An exposed phenylalanine, on a helix of a bacterial nucleotidyltransferase, marks the site where this 85-residue minibinder is modelled to sit. Every structure and outcome here is a computed prediction, not an experimental measurement.

The target sequence is MERDEALKILSEHKAEFREKHGVKSIAIFGSTARDEARPDSDVDILVEFEPNAEIGLFEFVRFKRRLERTLNCQVDLTTTGGLVPQLRDRILEEAHYAR

The starting binder is DDDDDEDEDEQKEIIITAANAAAEMAKKRGIPVSQERLNRFISLYEKLRAKNPRISYVPVYSFPPSKEQILRTIEYADKHLKALQ

Folding the sequences together gives this model.
Amino acid sequence: MERDEALKILSEHKAEFREKHGVKSIAIFGSTARDEARPDSDVDILVEFEPNAEIGLFEFVRFKRRLERTLNCQVDLTTTGGLVPQLRDRILEEAHYAR
Amino acid sequence: DDDDDEDEDEQKEIIITAANAAAEMAKKRGIPVSQERLNRFISLYEKLRAKNPRISYVPVYSFPPSKEQILRTIEYADKHLKALQ
């Protein structure tokens, strides 16, 4: 999946993601963000949830599956709080946020 | 056309996927849950993935849930999946 196509789709659904899933921000990183993705590549997505959303494992899985249906490809979903410190700066530098 | 965005099969897949993640996280963090229960959830997920290779997977490090969230997930899955074993 190409970067700008993925960003457009995410932007079109951002209000629903916020209202139904408590999403504060959502971005693409990794090979998709660099326009280096192969056709069968997973899409790396960085998400931040609203602080009061209280997202548990069911809600996280549900949102991940919603993203996979919306993009029609496999998604590697990561929260900002889950970023490994050694990779944090690189991921944040290459991330492209859906508006 | 389904009448519901989240039908019974999808709900079951979500529960199995979440239970597998909770079981792996509980093992890694040393949360006191029966190893038999944790291994059962992991085995159930592996059977599901064998039949549906496109099933979602949540790695241990993707999302850092609280101990309470892990335990709640395990208890819910235990209640709702035992009848299916």

That phenylalanine is target F58, surrounded by binder I15, A18, T73 and Y76. It forms a hydrophobic patch with target L57, F60 and V61, bordered by the positive R62, R65 and R69. The binder meets this surface with its first and third helices, a long loop and an acidic tail. All substitutions are in the binder, each made on the running best.

Is the binder worse after E13->F + P65->H + Y76->W than at the start? Yes, it is predicted to bind worse. Binder F13 rests against target R65 but cannot form the glutamate's salt bridge. Binder H65 still meets target L57, and binder W76 still meets target F58, so the contacts reveal no clear culprit.

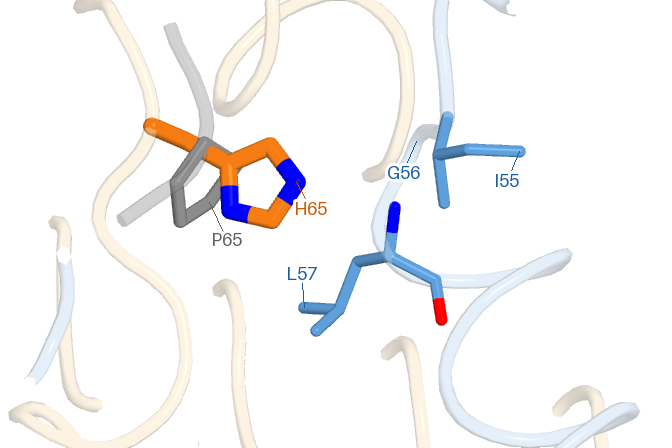
P65->H is shown beside target I55, G56 and L57, with the old side chain gray, the new one orange and the target's residues blue. In every panel, a dashed line is a polar contact in that particular model; only those that persist from model to model count as bonds in the text.

Does I15->L + A18->I + S62->D + E68->P make the association less stable? Yes, it is computed to be far less stable, with no reliable bound arrangement. Binder I15 and A18 previously touched target F58, so a bulkier residue at 18 may crowd the patch. The proline could also disturb the third helix.

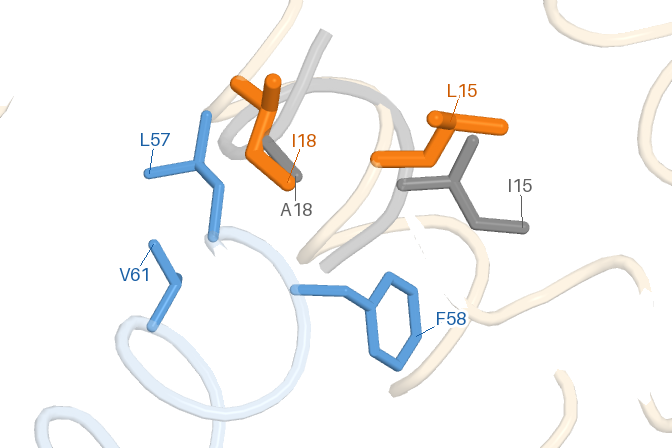
A18->I and I15->L appear with target L57, F58 and V61.

Does E6->D + K28->S + A50->D + V58->F impair binding? Yes, predicted binding is severely impaired. The shorter acid at binder position 6 loses its salt bridge to target R62. Binder position 58 shifts from target F60 and K64 to L57, F60 and V61, suggesting that the large ring reseats the loop. The other two positions make no lasting contact.

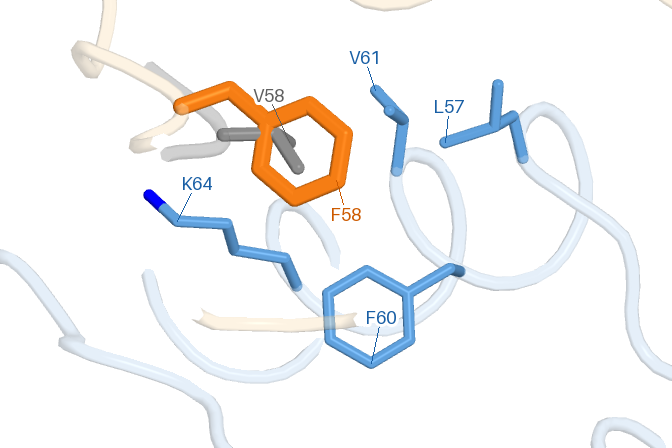
V58->F is drawn among target L57, F60, V61 and K64.

Is the binder worse with Q69->N alone? Yes, it is predicted to bind far worse. The glutamine hydrogen-bonds to the backbone of target I55, and asparagine is one carbon shorter. This design cannot be placed with confidence, so the contacts leave the size of the drop unexplained.

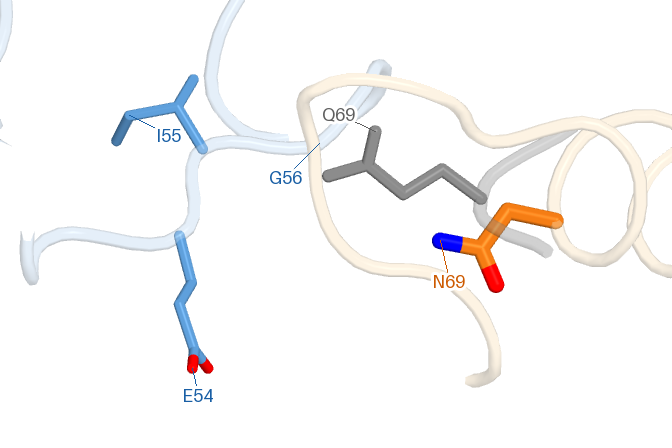
Q69->N is laid onto the earlier design's pose, near target E54, I55 and G56.

Does E13->R + I42->F + V60->P destabilize the association? No, the modelled association becomes more stable, and this design becomes the running best. Binder R13 lies against target R65, trading a salt bridge for a like charge, while the other two positions make no steady contact. Binder D4 gains a salt bridge to target R66, and binder E10 and F63 gain packing against target R65 and T79 respectively. Proline may stiffen the loop, but no substitution can be credited alone.

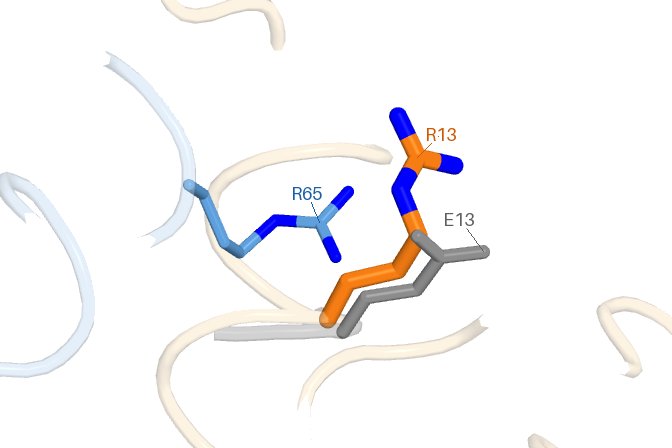
E13->R is shown next to target R65.

Does Q69->N impair binding of this new running best? No, predicted binding is about unchanged, and the substitution is not kept. Binder N69 touches target G56 and hydrogen-bonds to the backbone of target L57 instead of I55. The same substitution was very costly earlier, so its effect evidently depends on the rest of the binder.

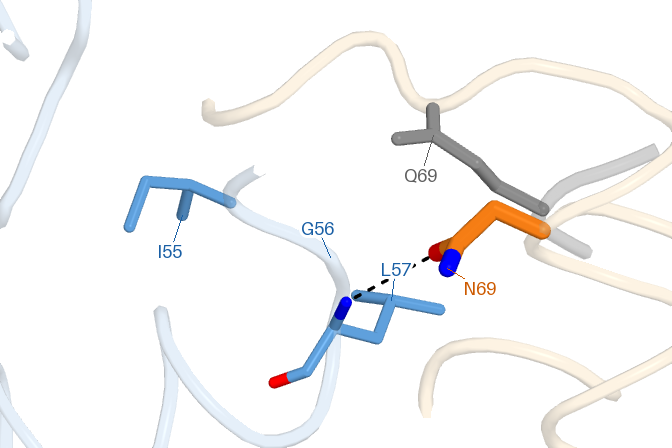
Q69->N appears beside target I55, G56 and L57.

Is the binder worse than the running best after E6->W + A18->L + A22->I + P64->D? Yes, it is expected to bind far worse, and no dependable pose emerges. Binder A18 and A22 lay by target L57, where larger side chains may not fit. The design also removes the acid paired with target R62 and the proline resting on target G81 and G82.

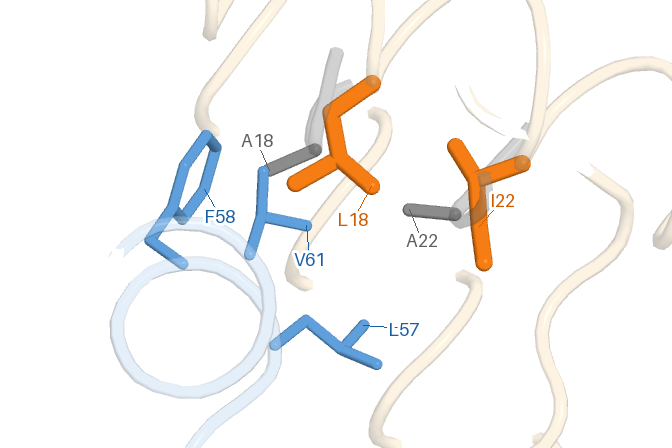
A18->L and A22->I are drawn with target L57, F58 and V61.

Does Y61->E make the association less stable? No, computed stability is about the same, and the tyrosine stays. Either side chain only grazes target G82, which probably explains why such a large chemical change matters so little.

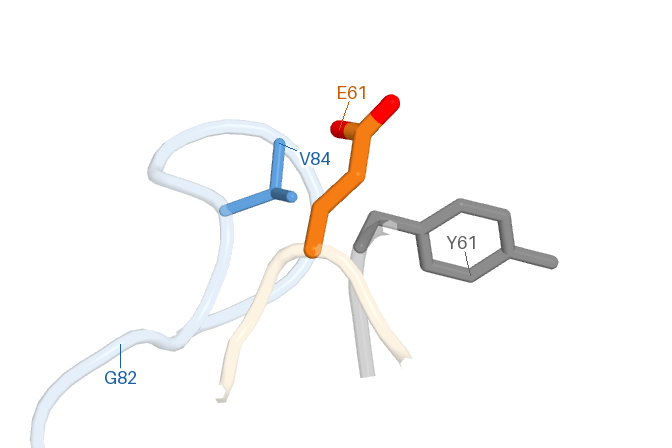
Y61->E is shown near target G82 and V84.

Does I55->L impair binding? No, modelled binding is left intact, without a gain to carry forward. Both isomers just brush target R65 and Q74, so the interface seems indifferent to where this binder side chain branches.

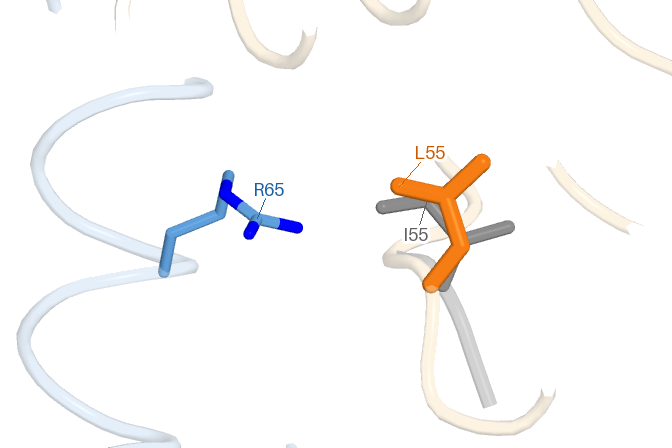
Binder I55->L appears alongside target R65.

Is the binder worse after I15->Q? Yes, it is predicted to bind far worse, with no trustworthy placement. Binder I15 presses against the ring of target F58. A polar amide is probably a poor cover for that hydrophobic surface, and here a single substitution accounts for the whole loss.

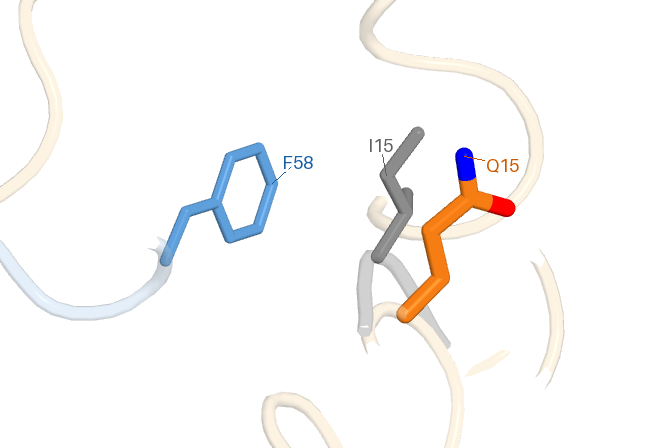
I15->Q is drawn beside target F58.

Does T17->I make the association less stable? No, it is computed to become more stable, and I17 joins the running best. The threonine touched target V61, whereas isoleucine reaches both V61 and R65. It keeps the branched shape while replacing a hydroxyl with hydrocarbon, which plausibly suits the valine and the arginine's nonpolar stem. Binder S56 also gains a hydrogen bond to target R65.

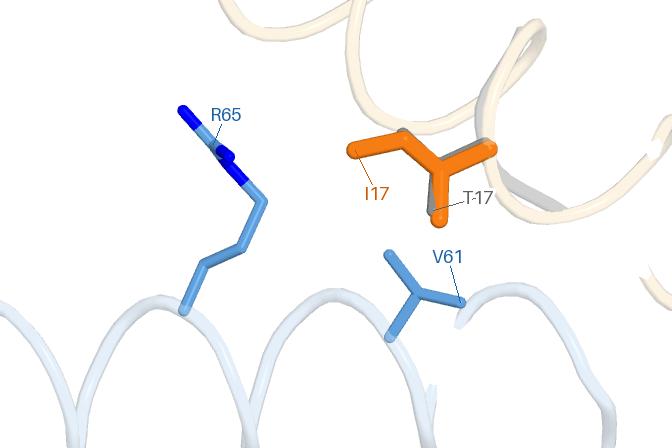
T17->I is shown with target V61 and R65.

Does F63->Y impair binding? No, predicted binding stays about level, and the running best keeps phenylalanine. Both rings lie against target G56, L57 and F60. Tyrosine also touches target T79 and exchanges packing on target I55 for a hydrogen bond to its backbone, which may only repay the cost of taking the hydroxyl out of water.

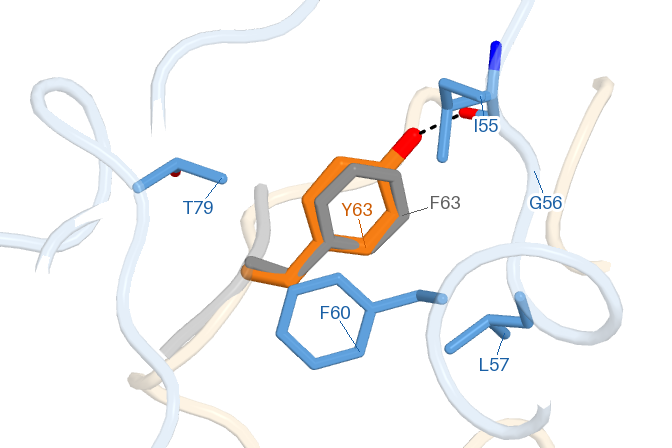
F63->Y appears among target I55, G56, L57, F60 and T79.

Is the binder worse after E6->D + R13->L + S56->D + S62->P? Yes, it is expected to bind far worse. Binder P62 lacks an amide hydrogen, and the backbone hydrogen bond with target T79 disappears. Binder D56 loses the serine's hydrogen bonds to target R65 and E68 and sits near the like-charged target D42. The salt bridge to target R62 goes too, although binder L13 touches target R65. The loop substitutions are likely suspects, but neither is tested alone.

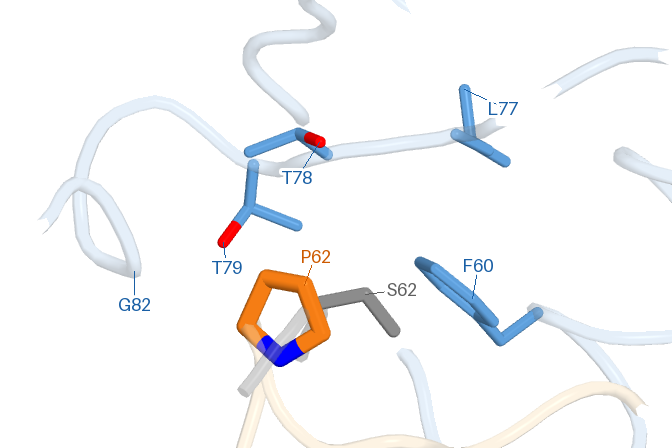
S62->P is drawn with target F60, L77, T78, T79 and G82.

Does E10->Y + I15->L + F63->S + Y76->V destabilize the association? Yes, the modelled association is far less stable and has no convincing geometry. Binder E10 formed salt bridges with target R65 and R69, binder F63 covered target L57 and F60, and binder I15 and Y76 flanked target F58. Losing a charge and two interface rings probably removes too much support.

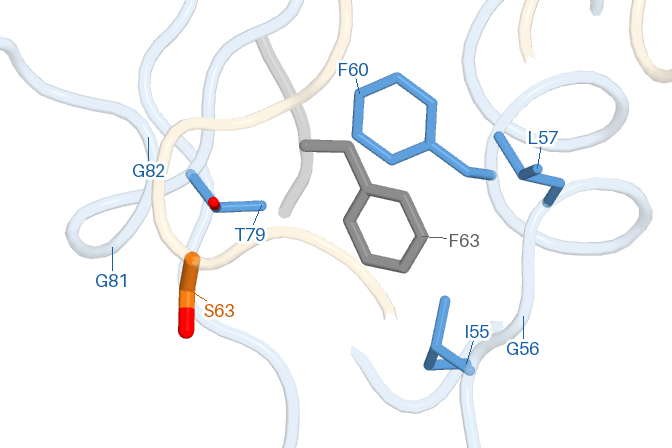
F63->S is laid onto the earlier design's pose, near target I55, G56, L57, F60 and T79.

Does R13->Y + F41->M + K47->R + Q69->N impair binding? No, it improves predicted binding, and all four substitutions enter the running best. Binder Y13 lies against target R65 without the earlier charge repulsion. Binder N69 again bonds to the backbone of target L57, while binder M41 and R47 make no lasting contact. Relief at position 13 is a plausible contributor, though it is not isolated.

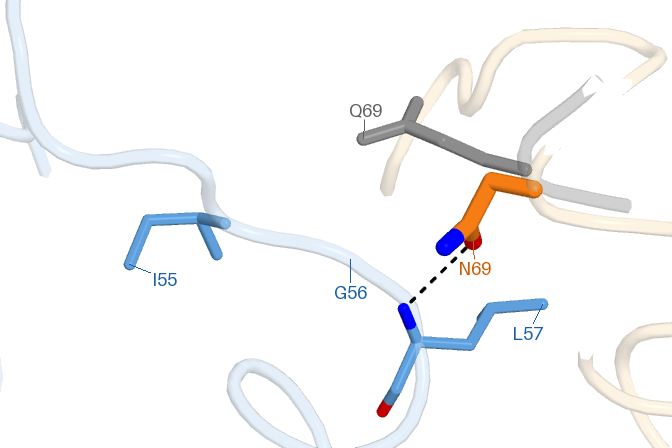
Q69->N is shown against target I55, G56 and L57.

Is the binder worse than the running best after D4->E + I17->L + N69->L? Yes, it is predicted to bind far worse. Binder L17 keeps target V61 but loses R65, and binder L69 touches target G56 but cannot make the side-chain hydrogen bond to target L57. Either loss may matter more than the faint contact that binder D4 had with target K20.

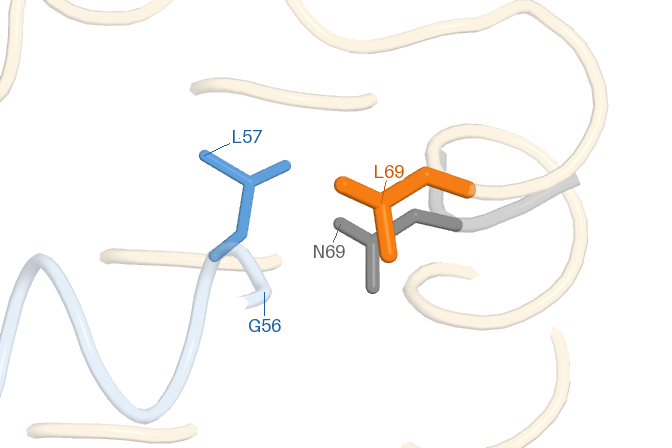
N69->L appears next to target G56 and L57.

Does E6->D + Q11->D + Y13->E + K67->E make the association less stable? Yes, computed stability falls sharply, and the binder's placement becomes uncertain. The ring against target R65 is gone, an already acidic binder becomes more negative, and aspartate may weaken the first helix. Binder positions 11 and 67 had no steady target contact, and the cause remains unresolved.

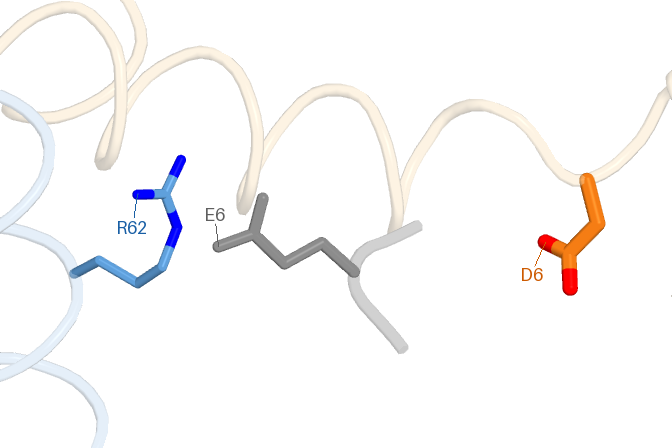
E6->D is laid onto the earlier design's pose, beside target R62.

Does E6->D by itself impair binding? No, predicted binding is left intact, and the running best retains glutamate. Binder D6 loses both the packing and the salt bridge with target R62, so this pairing looks dispensable. The large drops in designs containing E6->D therefore probably depend on their other substitutions.

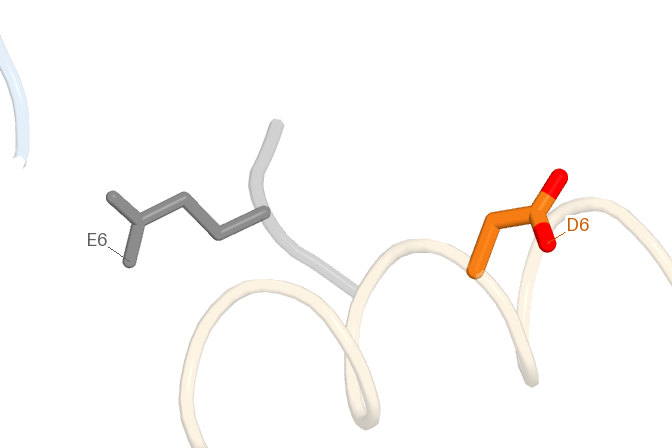
E6->D is shown with the old binder laid onto the new pose and no target residue close enough to draw.

Is the binder worse after D4->W? No, it is expected to bind about the same, and the substitution is not kept. Binder D4 only skims target K20, and tryptophan finds no steady partner. A large hydrophobic side chain seems to add little without a surface to cover.

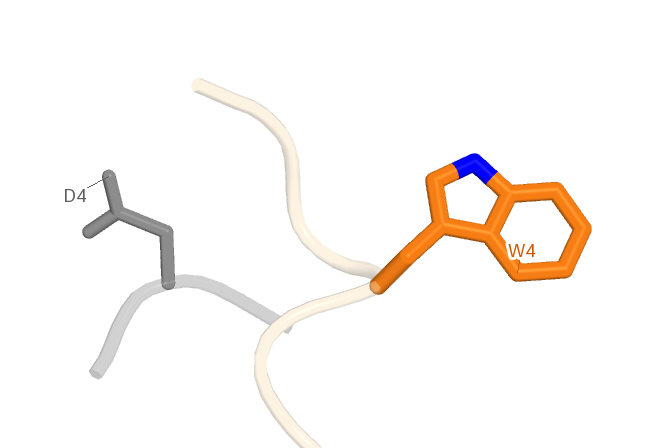
D4->W is shown with the old binder laid onto the new pose and no target residue within drawing range.

The best design overall carries E13->Y + T17->I + F41->M + I42->F + K47->R + V60->P + Q69->N and is predicted to bind far better than the start, with a confidently modelled interface.

Its sequence is DDDDDEDEDEQKYIIIIAANAAAEMAKKRGIPVSQERLNRMFSLYERLRAKNPRISYVPPYSFPPSKENILRTIEYADKHLKALQ

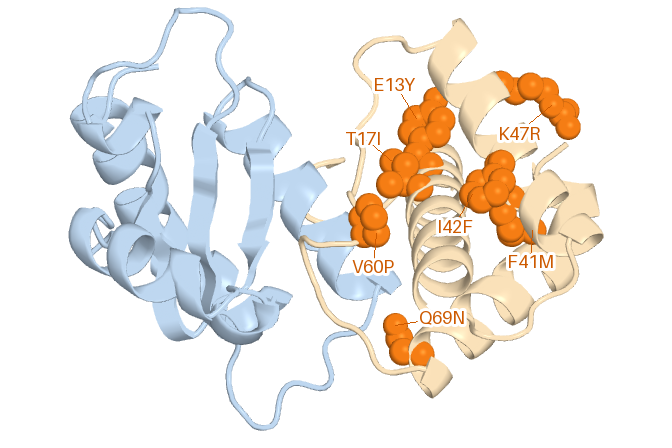
The whole final complex shows the target in pale blue and the binder in pale orange, with side chains that differ from the start as orange spheres.

Against this target, the predictions favor a closely fitted hydrophobic cover for target L57, F58, F60 and V61. Binder I14, I15, I17, A18 and M25 supply it from the first helix, V58, F63 and P65 from the loop, and T73 and Y76 from the third helix. The clearest evidence supports isoleucine over glutamine at binder position 15 and over threonine at 17, while position 63 accepts phenylalanine or tyrosine.

Around that core, the favored design uses short polar residues. Binder S56 hydrogen-bonds to target R65 and E68, the backbone of binder S62 pairs with target T79, and an amide at binder position 69 reaches the target backbone, with asparagine tolerated only in some settings. Binder E10 offers a negative charge to target R65 and R69, and binder Y13 gives R65 a neutral surface. Binder positions 4, 6, 55 and 61 each tolerate the single substitution tried.

The predictions argue against a polar side chain at binder position 15. With less certainty, since these substitutions come in groups, they also disfavor extra bulk at binder positions 18, 22 and 58, an acid at 56, proline or aspartate at 62, loss of the ring at 63, and a side chain at 69 that cannot hydrogen-bond.